The target is a PaaI family thioesterase from Hyphomicrobiales.

Target sequence: MNQHEQLADVTGLEFLQQMIDQEILAPMARTLGFRMVEVADGFARFEGRLTEDHFNPAGVGHGGYAATILDSALGCAVQTKLPKGTPYGTVELKVNHIRPILPECGLLTATATAIHVGRRMGTSEGRLVDENGKLLAHGSTTCMIY

Starting antibody Fv, numbered sequentially along each chain: VH: EVQLQQSGPELVQPGASVKISCKTSGYTFTDFRMHWVKQSHGKSLEWIGGIRPKNDKTSYKQSFKDKATLTVDKSSSTAYMELNSLTSEDSAVYYCATRHFAYWGQGTLVTVSA VL: DILLTQSPAILSVSPGERVSFSCRASQSIDLSLHWFQQRINGSPRLLIEYASLLFSGIPSRFSGSGSGTDFTLTINSVESEDIADYYCQQLDEDPLTFGSGTKLEIK

Here is the predicted structure of the unmutated complex.
């Protein structure tokens, strides 16, 4: 996580909201074609669509795509609770893959909510669903707060 | 801001049909299934069915399969539910809901008078 | 069809008390359960999505837990504005289904 790139003059929530307002994508989000669409206190939501560039060799969505979009939502949910100039980094990401991700899943939504954000650690949980709301994956993260 | 604005109350005779509209704004209409839910007075919520605006694919609860017809007009971002052959048991408030039930319309009261 | 059984039908509590609502599914639905609040004359309001994710703008006194078949909504300190009916809903498979609801009353 590129926490050092956060601006010292804004809270984590303010920084992420500015990224949405200015349509700024993090480099990994640009690379994989997903985007942050909403943040609030302890909350983050990302959207993306599967393309053939995201397939594993069996022709279905790579588990890494699901893990990356969830990691983004999970980390940002923690970030929304951080004061000005507070860097953080992911130290654990766990993802359970429930259903294959296929092009017919349509718009994918990753939503995460902070569980706990203390002085040294933050945790969050999240879900990845298809356009019909069917659960595709879920996960959690632990972040170190520096 | 996401808004789902439903058409106004209906007072109808038994055997008639009614068509309820749900006009949407503030999100991409074709990205999410539109759902319809029935709530009879003093009772729980009952899912009627859903429609995918991008391809008109529908799914209905079996008990509503011959009662309700779901359609959409993508050009106006509006969903419709038509209820046919109305009886007093169809008197209820009907809701539209979308984005995995995050957003709901205000409800439409249908009263079927004998 | 997946049956959702909510209990109890009515909860009567004093302001500031902790209250829990139960929802049991007739088969595993993993995490695919939402919780809604419905005040008198109002539309349902999403509180918790996918078992435990607090929806945007919902007060932190609400929380959800559970997976599989047994789910709980908790209000850690009830306020007078929480007087409402509460419903669970599964999104695991069509036909989508709701529980019968639990009415929250303030003593």
């Amino acid at each position: 996580m590129n926490q050092h790139e956060q601006l010292a003059d804004v809270t984590g929530l303010e920084f992420l909201q500015q990224m949405i307002d200015q349509e700024i994508l993090a480099p990994m989000a640009r690379t994989l074609g997903f985007r942050m669409v909403e943040v609030a206190d302890g909350f983050a939501r990302f959207e993306g669509r599967l393309t053939e560039d995201h397939f594993n060799p069996a022709g279905v969505g790579h588990g890494g795509y699901a893990a990356t979009i969830l990691d983004s939502a999970l980390g940002c949910a923690v970030q929304t609770k951080l004061p000005k100039g507070t860097p953080y980094g992911t130290v654990e990401l766990k993802v359970n893959h429930i259903r294959p991700i296929l092009p017919e899943c349509g718009l994918l939504t990753a939503t995460a909510t902070a569980i706990h954000v203390g002085r040294r650690m933050g945790t969050s949980e999240g879900r990845l669903v298809d356009e019909n709301g069917k659960l595709l994956a879920h996960g959690s993260t632990t972040c170190m707060i520096y | 801001e996401v808004q789902l604005q439903q058409s106004g109350p209906e007072l109808v005779q038994p055997g008639a049909s009614v068509k309820i509209s749900c006009k949407t704004s503030g999100y991409t209409f074709t990205d999410f299934r539109m759902h319809w839910v029935k709530q009879s007075h003093g009772k729980s919520l009952e899912w009627i069915g859903g429609i995918r605006p991008k391809n008109d694919k529908t799914s209905y609860k079996q008990s509503f399969k011959d009662k309700a017809t779901l359609t959409v007009d993508k050009s106006s971002s509006t969903a419709y539910m038509e209820l046919n052959s109305l009886t007093s048991e169809d008197s209820a408030v009907y809701y539209c809901a979308t984005r995995h039930f995050a957003y709901w319309g205000q409800g439409t009261l249908v009263t079927v008078s004998a | 069809d997946i049956l959702l059984t909510q209990s109890p039908a009515i909860l009567s509590v004093s302001p500031g008390e902790r209250v829990s609502f139960s929802c049991r599914a007739s088969q595993s639905i993993d995490l695919s359960l939402h919780w809604f609040q419905q005040r008198i004359n109002g539309s349902p309001r999403l509180l918790i999505e996918y078992a435990s994710l607090l929806f945007s703008g919902i007060p932190s006194r609400f929380s959800g837990s559970g997976s599989g078949t047994d789910f709980t909504l908790t209000i850690n300190s009830v306020e007078s504005e929480d007087i409402a009916d509460y419903y669970c809903q599964q999104l695991d498979e069509d036909p989508l289904t709701f529980g019968s609801g639990t009415k929250l009353e303030i003593k």

All structures and binding outcomes here are computed predictions, and none comes from an experiment.

## Round 1: heavy 99, light 32 and 50

Lysine goes in place of heavy Arg99, alanine in place of light Ser32 and aspartate in place of light Tyr50. This variant is one to drop, predicted to bind far worse than the start. It finds no reliable pose, so we have only the old contacts to read. Light Tyr50 lies against target Arg127, Val129 and Gly133, a surface aspartate probably cannot cover. Heavy Arg99's salt bridge to target Glu47 may also suffer.

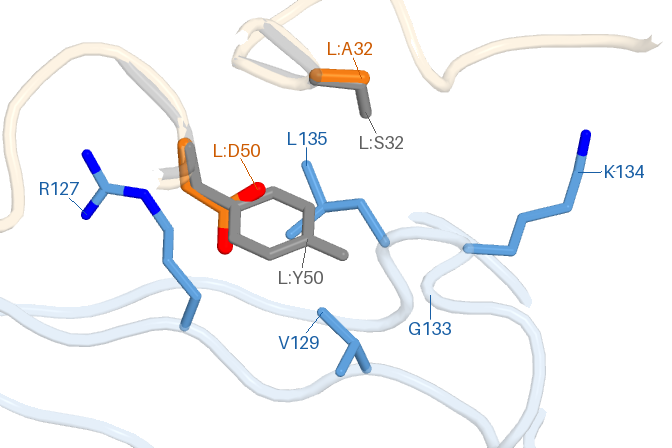
Aspartate and alanine in place of light Tyr50 and Ser32, overlaid on the earlier pose, with old side chains gray, new ones orange and target residues, including Arg127, Val129 and Leu135, blue. Each close-up shows one of several predicted models, with close polar atoms joined by dashes; only those that persist from model to model count as bonds in the text.

## Round 2: heavy 33 and 52, light 56

It would seem that glutamate in place of heavy Arg33, lysine in place of heavy Arg52 and asparagine in place of light Ser56 leave predicted affinity higher. Heavy 52 trades a hydrogen bond to target Asn132 for a salt bridge to target Glu131, taking over from heavy Lys54. Light 56 still bonds to target Glu38, heavy 33 stays peripheral, and light Asp94 gains a bridge to target Lys134. Better charge pairing is a plausible cause, and all three mutations carry forward.

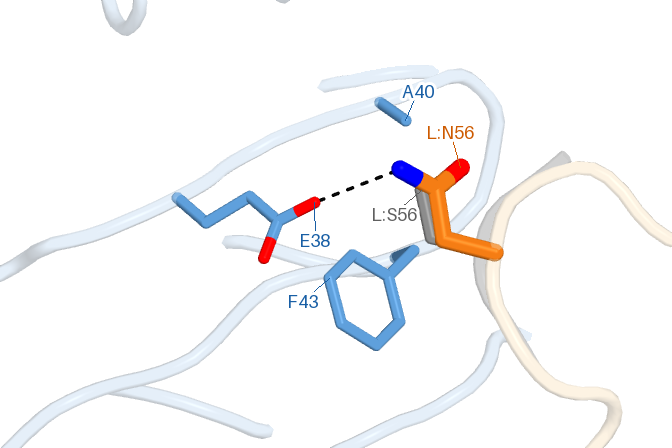
Asparagine in place of light Ser56, beside target Glu38, Ala40 and Phe43.

## Round 3: heavy 31, light 96

With tryptophan in place of heavy Asp31 and arginine in place of light Leu96, the binder is predicted to fall far below the current lead. No convincing complex emerges. Heavy Asp31 pairs with target Arg49 and rests on target Leu107; a bulky, neutral indole cannot keep that salt bridge. Light Leu96 only grazes target Lys134.

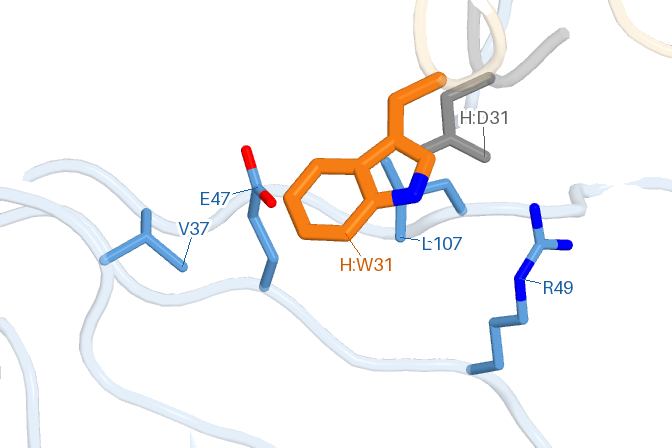
Tryptophan in place of heavy Asp31, near target Glu47, Arg49 and Leu107.

## Round 4: heavy 52 and 100, light 53

For the binder carrying glutamine in place of heavy Lys52, threonine in place of heavy His100 and glutamate in place of light Leu53, modelled association is strongly disfavored relative to the current lead. Its placement is uncertain. Glutamine gives up the charge that pairs with target Glu131, and threonine may not reach the target backbone at Asp130, Glu131 and Gly133 as histidine does. Glutamate would bring an acid against target Glu125, where leucine packs.

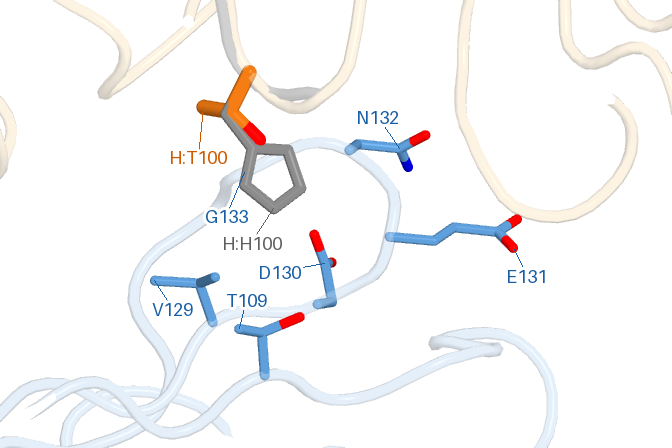
Threonine in place of heavy His100, overlaid on the earlier pose beside target Val129 through Gly133.

## Round 5: heavy 32, light 32 and 54

The variant with methionine in place of heavy Phe32, asparagine in place of light Ser32 and serine in place of light Leu54 performs far worse than the current lead in prediction, with no dependable pose. Methionine may fit target Leu107 less well than the ring does, but both light residues hardly reach the target, so the contacts do not explain so large a loss.

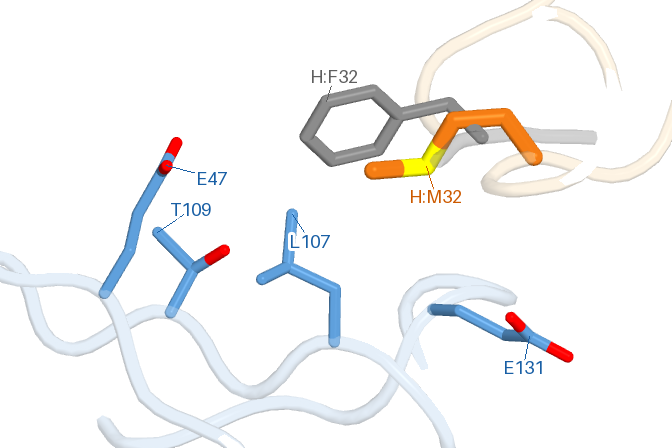
Methionine in place of heavy Phe32, near target Glu47 and Leu107.

## Round 6: light 50, 91 and 94

The light chain takes leucine in place of Tyr50, serine in place of Leu91 and valine in place of Asp94. This is a variant to drop, expected to bind far worse and lacking a clear pose. Leucine is hydrophobic but cannot supply tyrosine's side-chain hydrogen bond to the backbone of target Gly133. Valine forfeits the salt bridge to target Lys134, and either loss could contribute.

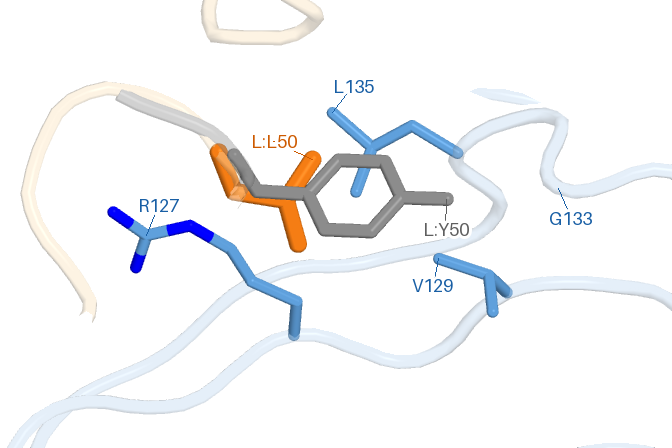
Leucine in place of light Tyr50, overlaid on the earlier pose beside target Arg127, Val129 and Gly133.

## Round 7: heavy 32, light 52 and 96

Histidine in place of heavy Phe32, threonine in place of light Ser52 and arginine in place of light Leu96 appear to leave computed affinity higher. Heavy 32 exchanges packing against target Leu107 for a hydrogen bond to target Glu47. Light Arg96 reaches the backbone of target Asn132, and threonine keeps serine's bonds to target Glu125 and Arg127. The new bonds may outweigh those that heavy His100 loses to the target backbone.

All three mutations join the current lead. Since the arginine is tolerated here, tryptophan becomes the likelier culprit in round 3.

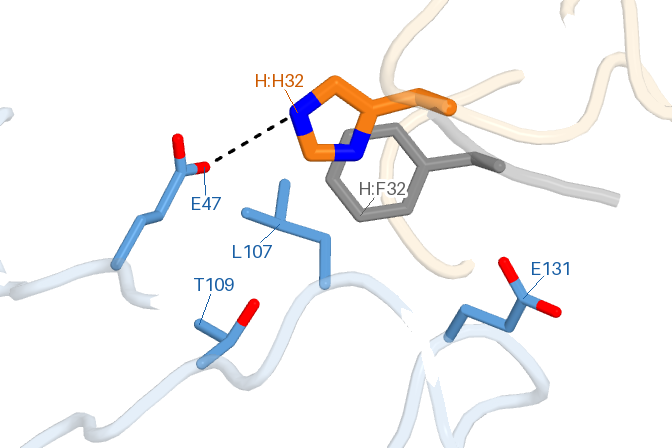
Histidine in place of heavy Phe32, near target Glu47 and Leu107.

## Round 8: light 52 and 55

With tyrosine in place of both light Thr52 and light Phe55, the binder is predicted to underperform the current lead by a wide margin. Light Tyr52 lies against target Glu125 and Arg127 but keeps only the hydrogen bond to the arginine. Light 55, previously marginal, now packs against target Phe43. The added packing does not rescue the design, which suggests that a small hydroxyl suits light 52.

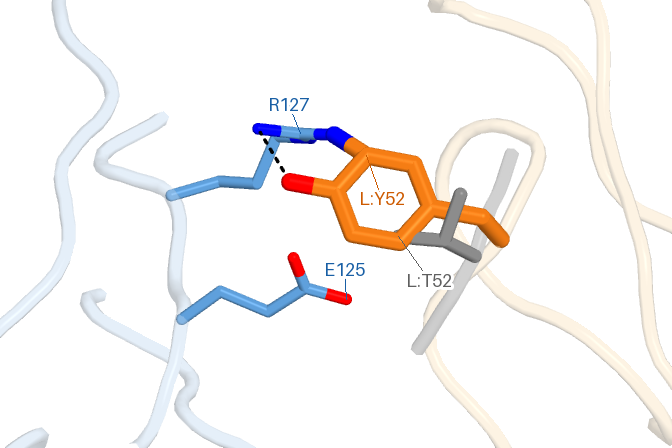
Tyrosine in place of light Thr52, beside target Glu125 and Arg127.

## Round 9: heavy 99, light 32 and 53

For the binder carrying glycine in place of heavy Arg99, valine in place of light Ser32 and glutamine in place of light Leu53, predicted association is heavily disfavored. There is no trustworthy pose to inspect. Glycine removes the bridge to target Glu47, while polar glutamine may sit poorly where leucine covers target Thr111, Thr113, Glu125 and Arg127.

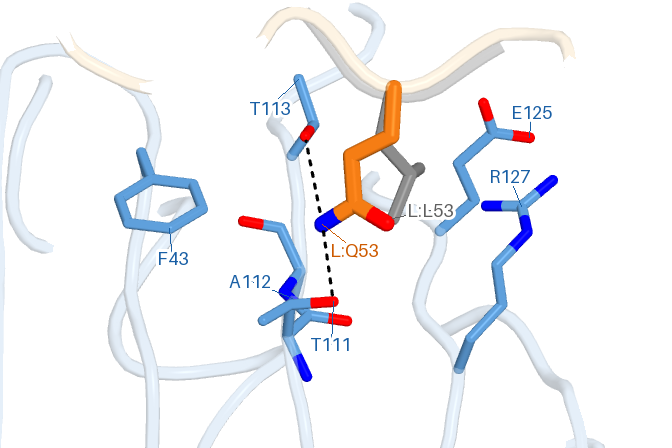
Glutamine in place of light Leu53, near target Thr111, Thr113, Glu125 and Arg127.

## Round 10: heavy 31, light 50 and 55

The variant with isoleucine in place of heavy Asp31, lysine in place of light Tyr50 and histidine in place of light Phe55 is computed to perform far worse than the current lead. It does not settle convincingly on the target. Isoleucine cannot pair with target Arg49, and lysine would put positive charge where the ring meets target Arg127, probably an unwelcome exchange.

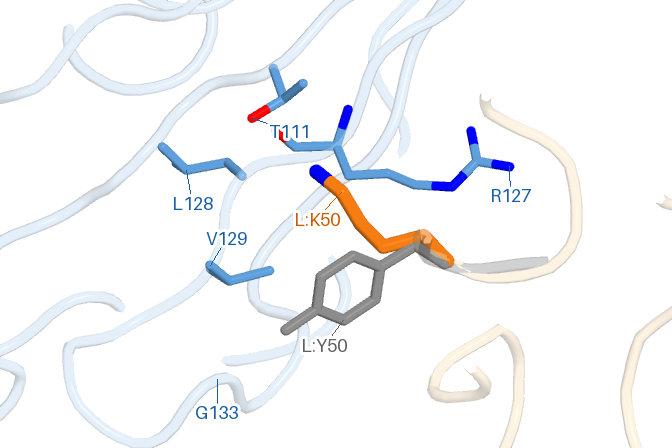
Lysine in place of light Tyr50, overlaid on the earlier pose beside target Arg127, Val129 and Gly133.

## Round 11: heavy 31, light 49 and 91

Asparagine goes in place of heavy Asp31, serine in place of light Glu49 and methionine in place of light Leu91. The variant is discarded, with far weaker predicted binding and an uncertain pose. Heavy Asp31 bridges to target Arg49, and light Glu49, a framework residue, to target Arg45. Asparagine nearly preserves aspartate's shape, so lost charge is a reasonable suspect.

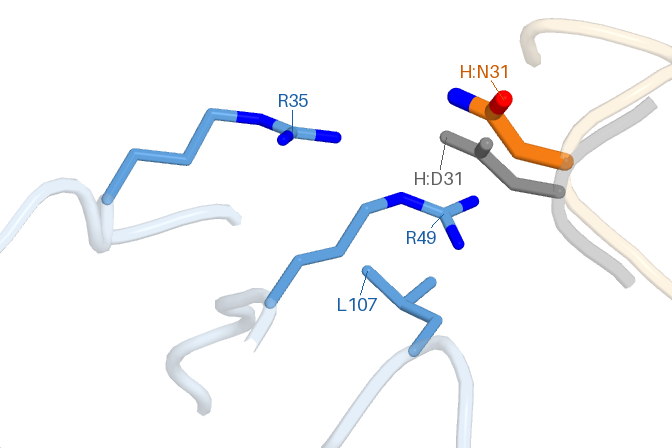
Asparagine in place of heavy Asp31, overlaid on the earlier pose near target Arg35, Arg49 and Leu107.

## Round 12: heavy 31, light 55 and 92

It would seem that glutamate in place of heavy Asp31, lysine in place of light Phe55 and glycine in place of light Asp92 leave modelled affinity lower. Glutamate retains the bridge to target Arg49 but loses the packing against target Leu107, and lysine finds no consistent partner. Glycine surrenders salt bridges to target Arg99 and Lys134, which may account for much of the decline.

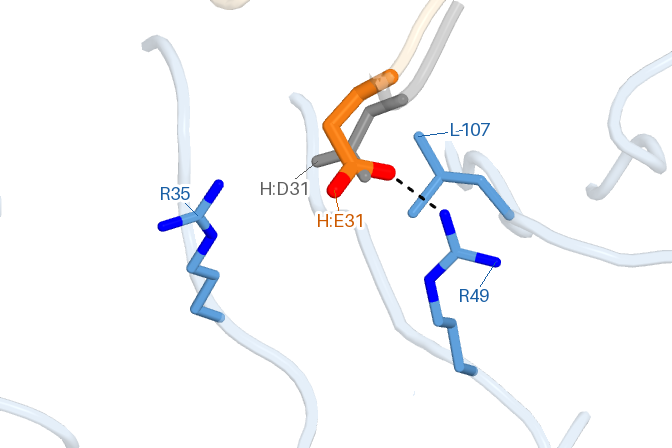
Glutamate in place of heavy Asp31, near target Arg35, Arg49 and Leu107.

## Round 13: light 54, 56 and 92

With threonine in place of both light Leu54 and Asn56, and glutamate in place of light Asp92, the binder roughly matches the current lead in prediction. Glutamate reproduces aspartate's contacts with target Arg99 and Lys134, and light 54 stays marginal. Light 56 loses its bond to target Glu38 but still rests on target Phe43, at no evident net cost. The current lead stays.

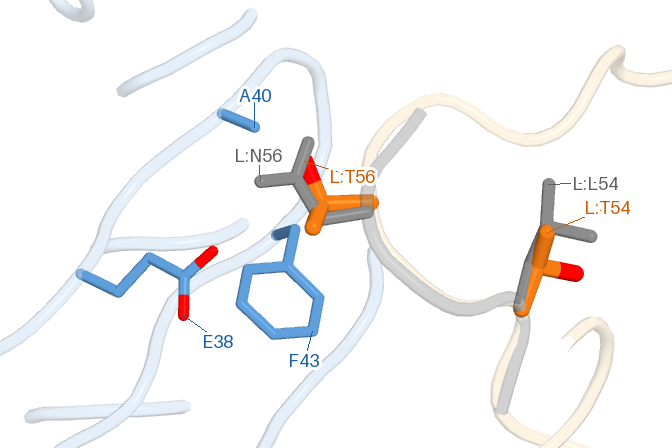
Threonines in place of light Asn56 and Leu54, with target Glu38, Ala40 and Phe43.

## Round 14: light 56 and 91

For the binder carrying serine in place of light Asn56 and valine in place of light Leu91, predicted association is favored over the current lead. Serine, the starting residue, contacts target Glu38 and Phe43 as asparagine does, though no longer Ala40. Valine, like leucine, only brushes target Gly133, and heavy His100 loses some packing. The contacts do not explain the gain, but both mutations are kept.

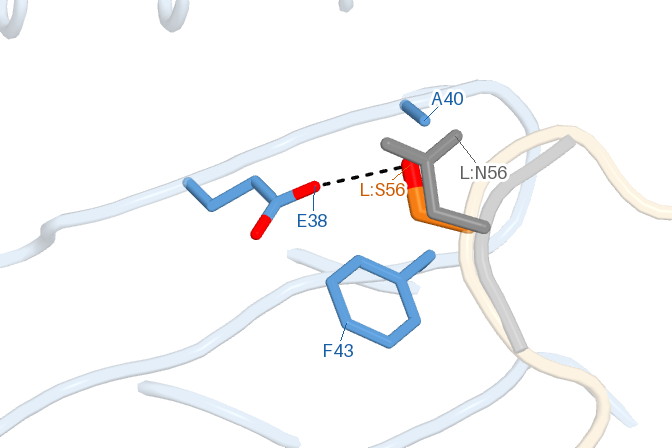
Serine in place of light Asn56, beside target Glu38, Ala40 and Phe43.

## What the predictions favor

The round 14 design is the best overall, predicted to bind far better than the start. It carries heavy His32, Glu33 and Lys52, and light Thr52, Val91 and Arg96.

Final sequence: VH: EVQLQQSGPELVQPGASVKISCKTSGYTFTDHEMHWVKQSHGKSLEWIGGIKPKNDKTSYKQSFKDKATLTVDKSSSTAYMELNSLTSEDSAVYYCATRHFAYWGQGTLVTVSA VL: DILLTQSPAILSVSPGERVSFSCRASQSIDLSLHWFQQRINGSPRLLIEYATLLFSGIPSRFSGSGSGTDFTLTINSVESEDIADYYCQQVDEDPRTFGSGTKLEIK

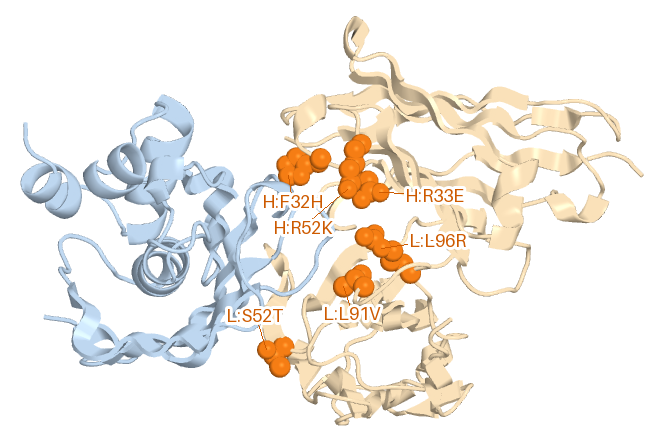
The whole final complex, with the target pale blue, the binder pale orange and side chains that differ from the start as orange spheres.

Because the mutations come in groups, preferences at single positions are inferences. Over the target strand bearing Glu125, Arg127 and Val129, the predictions favor tyrosine at light 50, a small hydroxyl at light 52 and hydrophobic leucine at light 53.

Around that patch they favor complementary charge: acids at heavy 31, light 49 and light 92 for target Arg49, Arg45 and Lys134, and bases at heavy 52 and 99 for target Glu131 and Glu47. Either acid seems to serve at light 92. Heavy His32 and light Arg96 add hydrogen bonds to target Glu47 and Asn132. The predictions argue against replacing light Tyr50, putting a large ring at light 52, making light 53 polar or removing those paired charges.